# Designing a minibinder against a Rhizobacter glycosyltransferase domain

The surface this binder covers is a target helix, rich in alanine and arginine, together with the loops beside it. The target is a glycosyltransferase 2-like domain-containing protein from Rhizobacter sp. Root1221, and the binder is a helical protein of 66 residues. All structures and binding outcomes here are computed, and none is measured experimentally.

Target sequence: MGGIVSITALILSREPVTMMLPAGVVALNHCETFTTTAGIHAARRRALARVRTEHVFFLDSDDSLPHDIADVLDECVAAGRPLAYTDELTVRPGMAPLRSRPAPYDPVVHAGSPLMVHHLALMQTAAALSALRLIPSGDVWIEHPLYWQVAQGGAAYVPRVGYHWHRRMNGMHRASGIVAAQARGTAWCIRRSGADEFKRRTRDAAVARAAGF

Starting binder: MDLEEIFLEVLRDLGLDDDDDYVFFKENALELIKYNYPDTDDKAEIKKAFKESLDEFVKVMEEDDD

The two are predicted to dock like this:
């Protein structure tokens, strides 16, 4: 790892958290109380505006990073793209970890699939701030349109595990309207990518699946 | 629990079941349900979430021609 701090791990939480981070990565704890999707959206915008490093990624306070994360982040930076994203390990109590492998970037596929770019998603800070000016404000779950918009400047898939997403078996609580806010973000992405092309490609894939291809 | 069958029920309830466009909504709606409700077997809760998702997709496809 180089000696210059170039990456911010942006932690949005109700209370400050201490997390183990490699050299070259600085935590930005942005503490807010938010109970609505609009509040979450506004908080993420405010948090991103505080970032002073060349790169940034979101880090949820209840998740963890792989022990080799410094090497993974170096590879993400070296890709030289506005967005670099990795595999994710889903960790649930009592179950074997499950590794996602999202695939090389395709903007039309990403427009309809928020989880294609989920964790870890490293953004060039300047590209993220520019994207914030283009994506919807208001009651929208910001991550999908943010990542999609950043990725239109270029995206790199780094096929390494960059993130451990800790999911609970039970007790998941849904904020009112979160599914609708997620759907609004995805719908925006579909329209920006070209709704006719998205429909055609989705229909062709469904036809091929039904035919056994 | 057969999430695809529940999705088809919601399409029928909304009068969208003969619309070829539901194909492109299906995969996203399933992804959102798997993301937000990984362990639920409450069919009514799942139907409500699918409806919320479809309501938004239909509105955007009909309203935003900018």
């Amino acid at each position: 790892m180089g000696g210059i701090v170039s990456i911010t791990a942006l932690i949005l939480s109700r209370e400050p958290v201490t997390m183990m981070l490699p050299a070259g990565v600085v935590a930005l704890n942005h503490c807010e109380t938010f109970t609505t999707t609009a509040g979450i959206h506004a908080a993420r915008r405010r948090a991103l505006a505080r970032v002073r490093t060349e790169h940034v990624f979101f880090l949820d306070s209840d998740d963890s990073l792989p022990h080799d994360i410094a090497d993974v982040l170096d590879e993400c930076v070296a890709a030289g793209r506005p967005l670099a994203y990795t595999d994710e390990l889903t960790v649930r109590p009592g179950m074997a970890p499950l590794r996602s492998r999202p695939a090389p970037y395709d903007p039309v596929v990403h427009a309809g699939s928020p989880l294609m770019v989920h964790h870890l998603a490293l953004m060039q800070t300047a590209a993220a701030l520019s994207a914030l000016r283009l994506i919807p404000s208001g009651d929208v779950w910001i991550e999908h349109p943010l990542y999609w918009q950043v990725a239109q400047g270029g995206a790199a898939y780094v096929p390494r595990v960059g993130y451990h997403w800790h999911r609970r078996m039970n007790g998941m609580h849904r904020a009112s309207g979160i599914v609708a806010a997620q759907a609004r973000g995805t719908a925006w992405c579909i329209r920006r990518s070209g709704a006719d092309e998205f429909k055609r490609r989705t229909r062709d894939a469904a036809v091929a699946r039904a035919a056994g291809f | 629990m057969d999430l695809e069958e529940i999705f088809l029920e919601v399409l029928r309830d909304l009068g969208l079941d003969d619309d070829d466009d539901y194909v492109f909504f299906k995969e996203n709606a399933l992804e959102l349900i798997k993301y937000n409700y990984p362990d639920t077997d409450d069919k009514a809760e799942i139907k409500k979430a699918f409806k919320e998702s479809l309501d938004e997709f239909v509105k955007v496809m009909e309203e935003d021609d900018d």

Each variant is built on the baseline, the best design so far, and compared with it. Residues numbered up to 66 are the binder's, and all higher numbers are the target's.

## Helix 2 and its neighbours in helix 3

Problem: I'm tempted to drop E31Y/E45I from the panel. Would that mean missing a better predicted binder?

Solution: No, drop it; predicted binding falls sharply. In the baseline, E31 in helix 2 hydrogen-bonds to target S113 and rests against L115, while E45 in helix 3 forms a salt bridge with target R174. The variant has no reliable placement on the target. Both carboxylates are gone and a bulky ring is added, so either swap could be responsible.

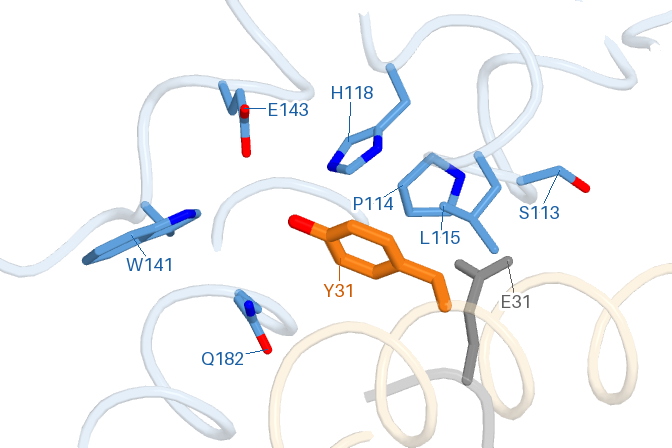
E31Y near target S113, P114 and L115, with the old side chain gray, the new one orange and target residues blue. The close-ups each come from a single predicted structure, whose polar contacts are dashed; some don't hold up in repeat predictions, and the text doesn't count them.

Problem: Is the N28V variant, in helix 2, a stronger predicted binder than the baseline?

Solution: Yes, stronger. N28 hydrogen-bonds to target T186 and the backbone of G112. Valine gives up both bonds and packs against the same residues. A compact nonpolar group probably suits this spot because it is cheaper to strip of water than an amide. N28V joins the baseline.

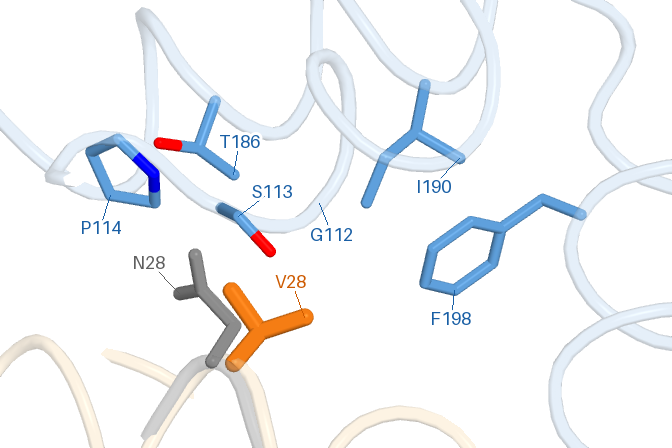
N28V beside target G112 and T186.

Problem: Is N36I/E45S predicted to bind the target more tightly than the baseline?

Solution: No; predicted binding is much weaker. N36, in helix 2, hydrogen-bonds to target Q182 and the backbone of R174. Isoleucine packs against I178, V179 and Q182 but makes neither bond. Position 45 has no lasting target contact in this baseline or the variant, so the lost amide is the likelier cause, though it is not tested alone.

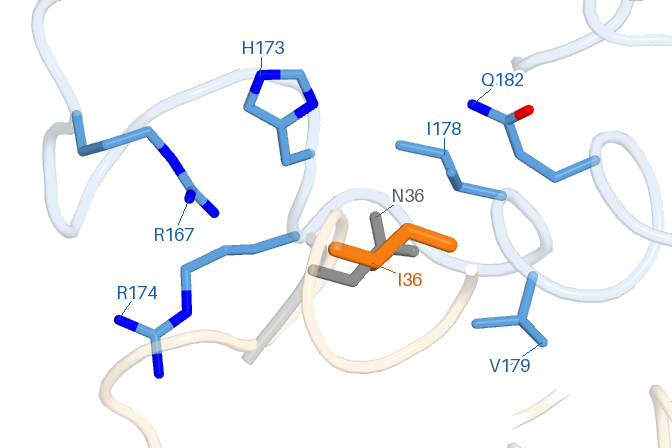
N36I among target R174, I178, V179 and Q182.

Problem: Would ordering A49F, in helix 3, give me a better predicted binder?

Solution: No, a far worse one. A49 sits against target V179, whereas phenylalanine finds no steady partner. The binder shifts, losing the contacts of E31 with target P114, P38 with R167 and E56 with A183, and new packing by V28 and V60 does not compensate. The ring appears too large for a space that fits a methyl group.

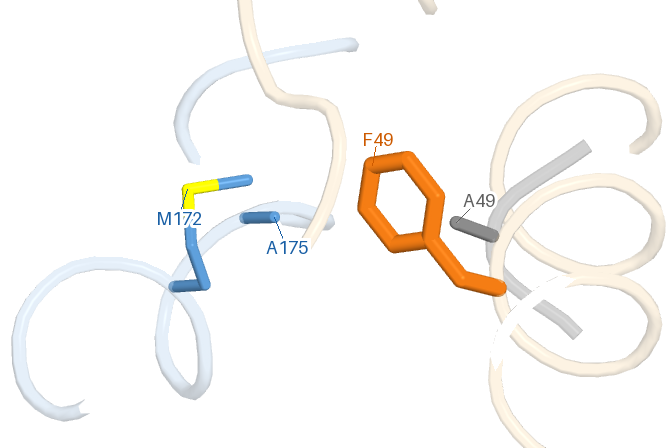
A49F near target M172 and A175, with the old binder overlaid on the new pose.

## Helix 3 and the tail

Problem: Is E52Q/F57R predicted to weaken or strengthen the association with the target?

Solution: It weakens it greatly in the model, leaving no dependable pose. Both positions lie in helix 3, where E52 touches target A180 and F57 covers A183 and A187. Arginine would bring a charge onto those nonpolar alanines, which seems more disruptive than turning glutamate into glutamine, but the pair cannot be separated.

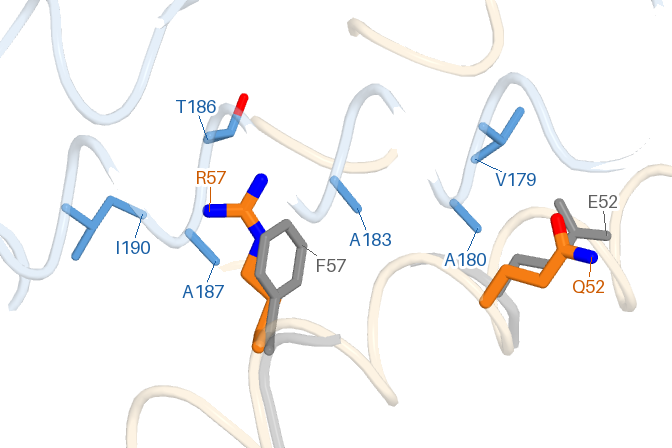
F57R and E52Q facing target A180, A183, A187 and I190.

Problem: Does E63K, in the C-terminal tail, outperform the baseline in predicted binding?

Solution: No, they perform alike, and the baseline stays. E63 forms a salt bridge with target R191, while lysine makes no steady contact, and E56 also loses touch with target A180. The bridge probably contributes little, as is common for charge pairs exposed to water.

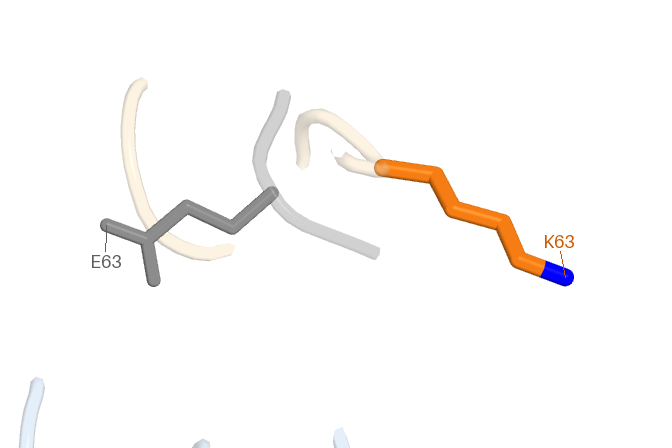
E63K, with the old binder overlaid on the new pose and no target residue near enough to draw.

## Helix 2 and its flanking loops

Problem: I'm tempted to drop D20E/L32V. Would I miss a better predicted binder?

Solution: No, drop it; predicted binding declines steeply. Loop position 20 stays clear of the target with either acid. L32, in helix 2, spans target P114, Q182 and A183, but valine reaches only Q182. Binder E31 and Y35 also lose contacts with target L115, although helix 3 gains some packing. Leucine's length probably ties the target's loop and helix together, though D20E may share the blame.

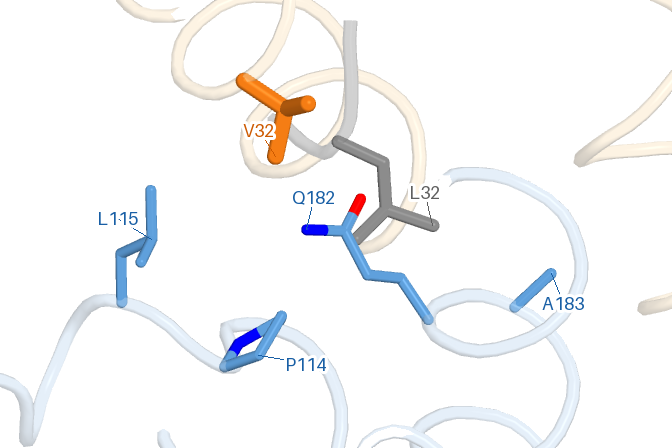
L32V between target P114, L115, Q182 and A183.

Problem: Is D39E, in the loop after helix 2, a stronger predicted binder than the baseline?

Solution: No, far weaker. D39 forms a salt bridge with target R92 and hydrogen-bonds to the backbone of N170. With glutamate, the model cannot place the binder with confidence. The charge is unchanged, so the extra methylene may misplace the carboxylate or disturb the binder's loop.

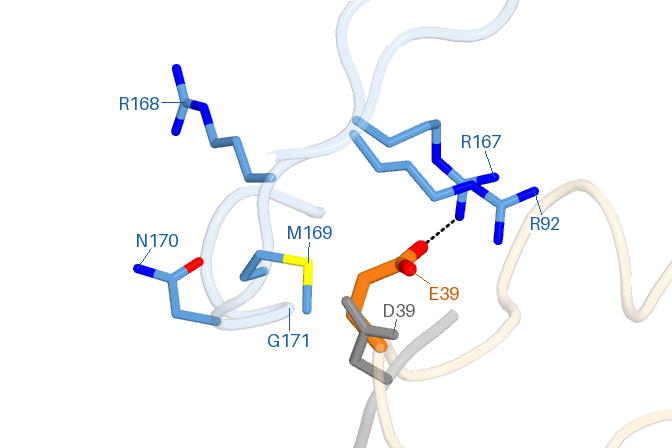
D39E near target R92, M169 and N170.

Problem: Is E31W, in helix 2, predicted to bind more tightly than the baseline?

Solution: No; predicted binding is far weaker. E31 lies along target S113, P114 and L115 and hydrogen-bonds to the L115 backbone. Tryptophan leaves no trustworthy pose. As with tyrosine earlier, a large ring seems a poor match for this loop's backbone, and here the swap stands alone.

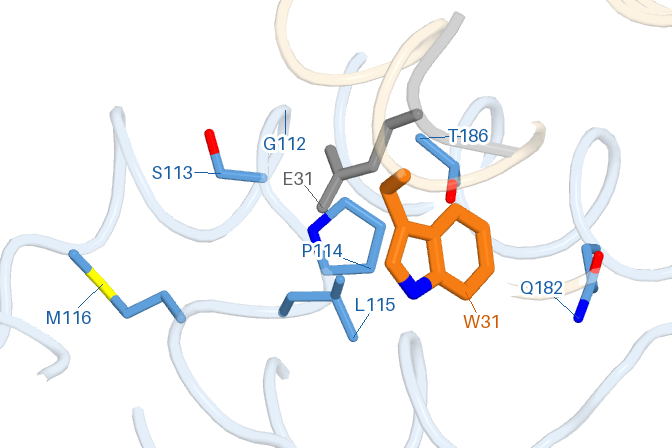
E31W against target S113, P114 and L115.

Problem: Would ordering E31N give me a better predicted binder?

Solution: No, a much worse one. Asparagine only grazes target G112 and S113, giving up glutamate's packing and its bond to the L115 backbone. The side chain is polar but one carbon shorter, so it may lack the reach.

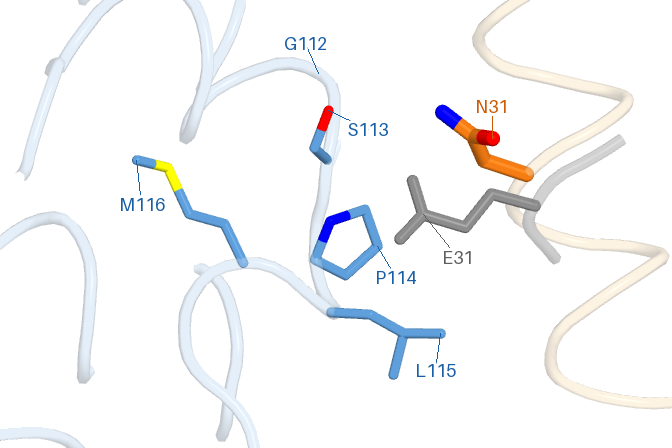
E31N beside target G112, S113 and L115.

Problem: Is P38F/E63R, in the loop after helix 2 and the tail, predicted to weaken or strengthen the association?

Solution: It weakens it in the model. P38 rests on target R167, whereas phenylalanine merely brushes H173. R63 replaces a salt bridge with a positive charge close to target R191. The D39 bridge to target R92 and the E31 bond to L115 also disappear. Since lysine is tolerated at 63, losing proline's hold on the loop shape is the likelier cause, though repulsion may add to it.

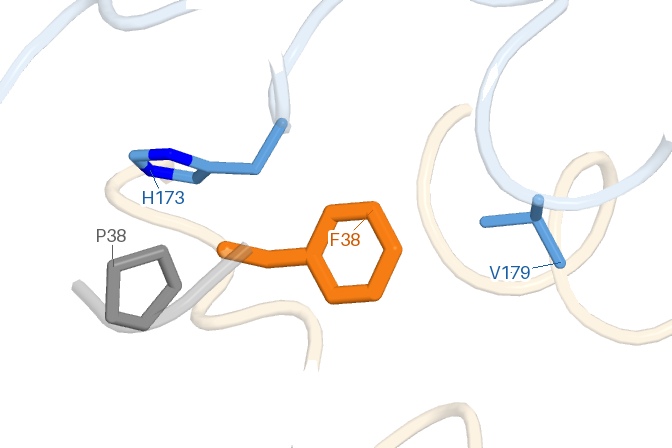
P38F near target H173 and V179, with the old binder overlaid on the new pose.

## Across the faces of both helices

Problem: Does E31Q/E45L outperform the baseline in predicted binding?

Solution: Yes, it outperforms it. Q31 still packs on target P114, but hydrogen-bonds to the backbone of G112 instead of L115. Glutamine keeps glutamate's length and can donate a hydrogen bond, which may explain why it fits where asparagine and the rings do not. Position 45 has no steady contact before or after, though Y37 gains packing on target V179. Neither swap can take sole credit, and both enter the baseline.

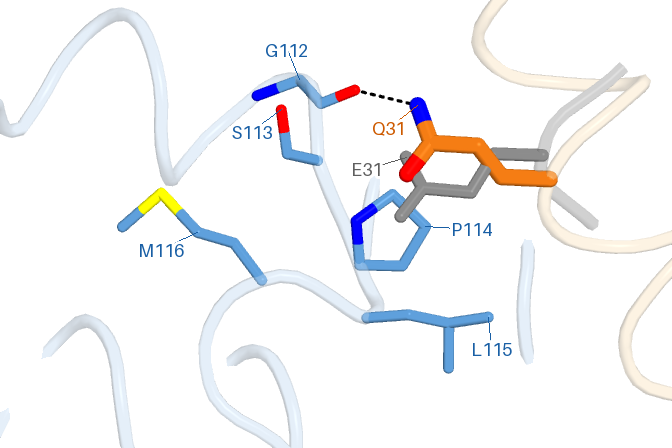
E31Q beside target G112, P114 and L115.

Problem: I'm tempted to drop L32K/E52W. Would I miss a better predicted binder?

Solution: No, drop it; predicted binding falls drastically, with no credible pose. Lysine puts a charge where L32 packs between target P114, Q182 and A183, and tryptophan adds bulk where E52 meets target A180. Either change could plausibly break the fit.

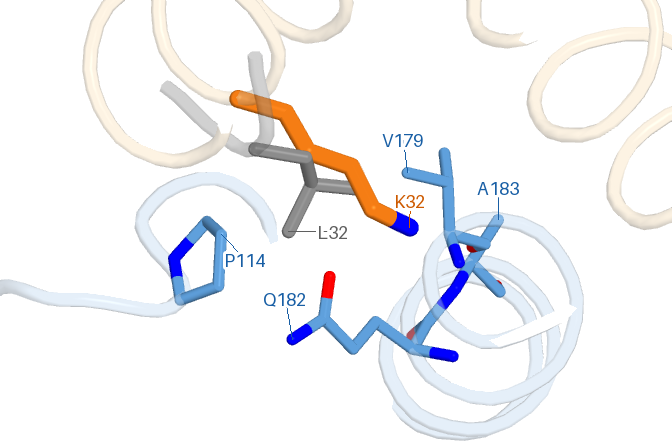
L32K near target P114, Q182 and A183, with the variant overlaid on the earlier design's pose.

Problem: Is Y37S/F57M a stronger predicted binder than the baseline?

Solution: No, much weaker. Y37, in the loop after helix 2, packs on target V179, while serine only skims R167. M57 keeps phenylalanine's contacts with target A183, T186 and A187. Y35 gains hydrogen bonds to target W141 and E143, but Q31 loses its bond to G112 and P38 leaves R167. This points toward the missing tyrosine ring, without clearing methionine.

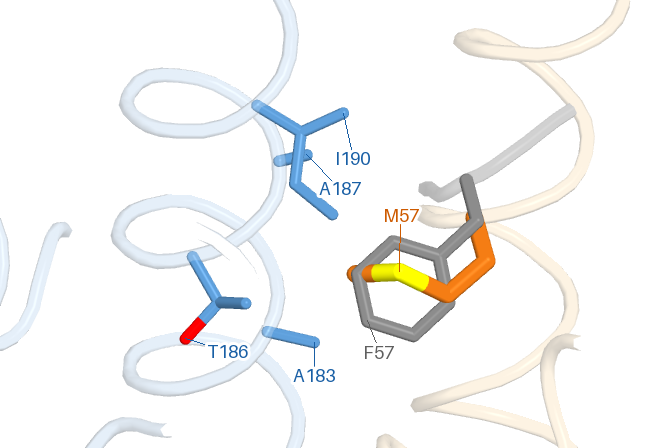
F57M over target A183, T186, A187 and I190.

Problem: Is L45F/E56Q, both in helix 3, predicted to bind more tightly than the baseline?

Solution: No, predicted binding is essentially unchanged, and neither swap is kept. F45 reaches target S176, where L45 has no steady contact. Q56 trades the salt bridge with target R184 for a hydrogen bond. Elsewhere, I33 gains packing on target V179 while Q31 loses P114, so gains and losses may cancel.

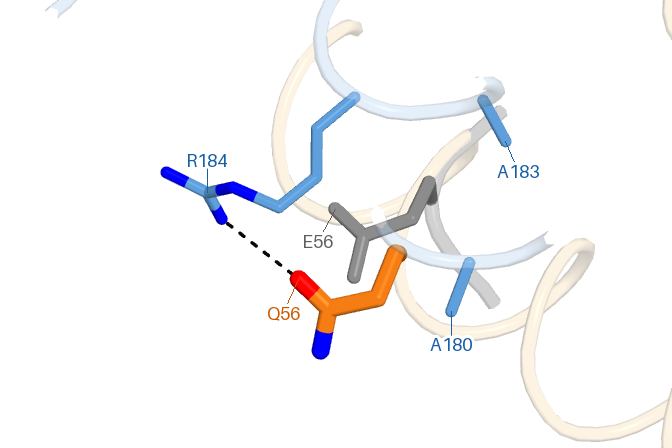
E56Q beside target A180, A183 and R184.

Problem: Would ordering F24L/E27Q, both in helix 2, give me a better predicted binder?

Solution: Yes, a better one. F24 lies against target K199, T202 and R203, but the binder shifts and L24 packs on I190 instead. Position 27 has no steady contact either way. V28 gains packing on target T186, I33 gains V179, and Y37 bonds to the A175 backbone. Meanwhile, F25 leaves target F198, E52 leaves A180, and Q31 loses its G112 bond. The smaller leucine may let the binder settle along the target helix, though E27Q could contribute. Both swaps are kept.

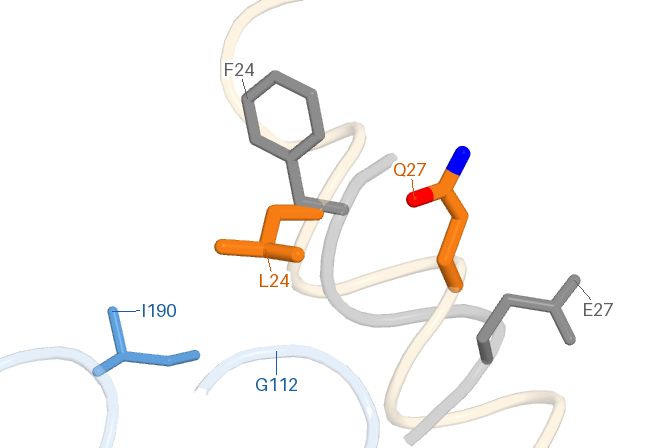
F24L and E27Q near target G112 and I190, with the old binder overlaid on the new pose.

## The interface as a whole

The best design carries F24L/E27Q/N28V/E31Q/E45L. It is predicted to bind far better than the starting design, and its interface is modelled with confidence.

Final binder: MDLEEIFLEVLRDLGLDDDDDYVLFKQVALQLIKYNYPDTDDKALIKKAFKESLDEFVKVMEEDDD

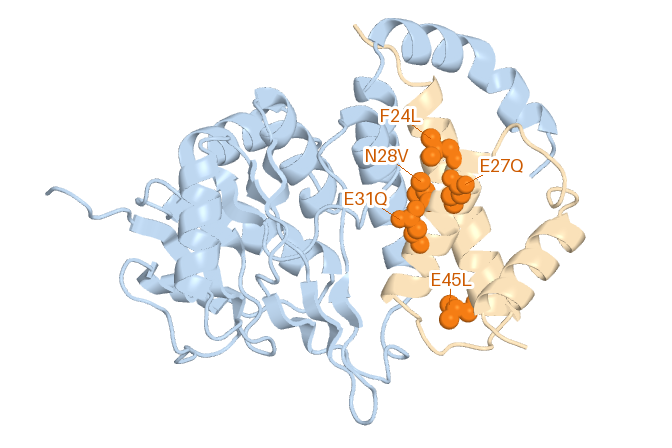
The final complex, with the target pale blue, the binder pale orange and side chains that differ from the start as orange spheres.

The predictions favor compact nonpolar side chains against the target helix from V179 to I190: valine at binder position 28 and alanine at 49. With support only from paired swaps, they also favor leucine at 24 and 32, tyrosine at 37 and phenylalanine at 57.

Beside the target's loops, they favor polar groups of a particular length: glutamine or glutamate at 31, aspartate at 39 facing R92 and, less certainly, asparagine at 36, followed by proline at 38. Y35 contacts target L115, H118 and W165 but is never swapped, so its importance is untested. The salt bridges from positions 56 and 63 appear dispensable.

The predictions argue against large rings at 31 or 49, a shorter side chain at 31, a longer acid at 39 and probably a charge at 32 or 57. On this surface, even a single carbon of side-chain length can change the predicted outcome greatly.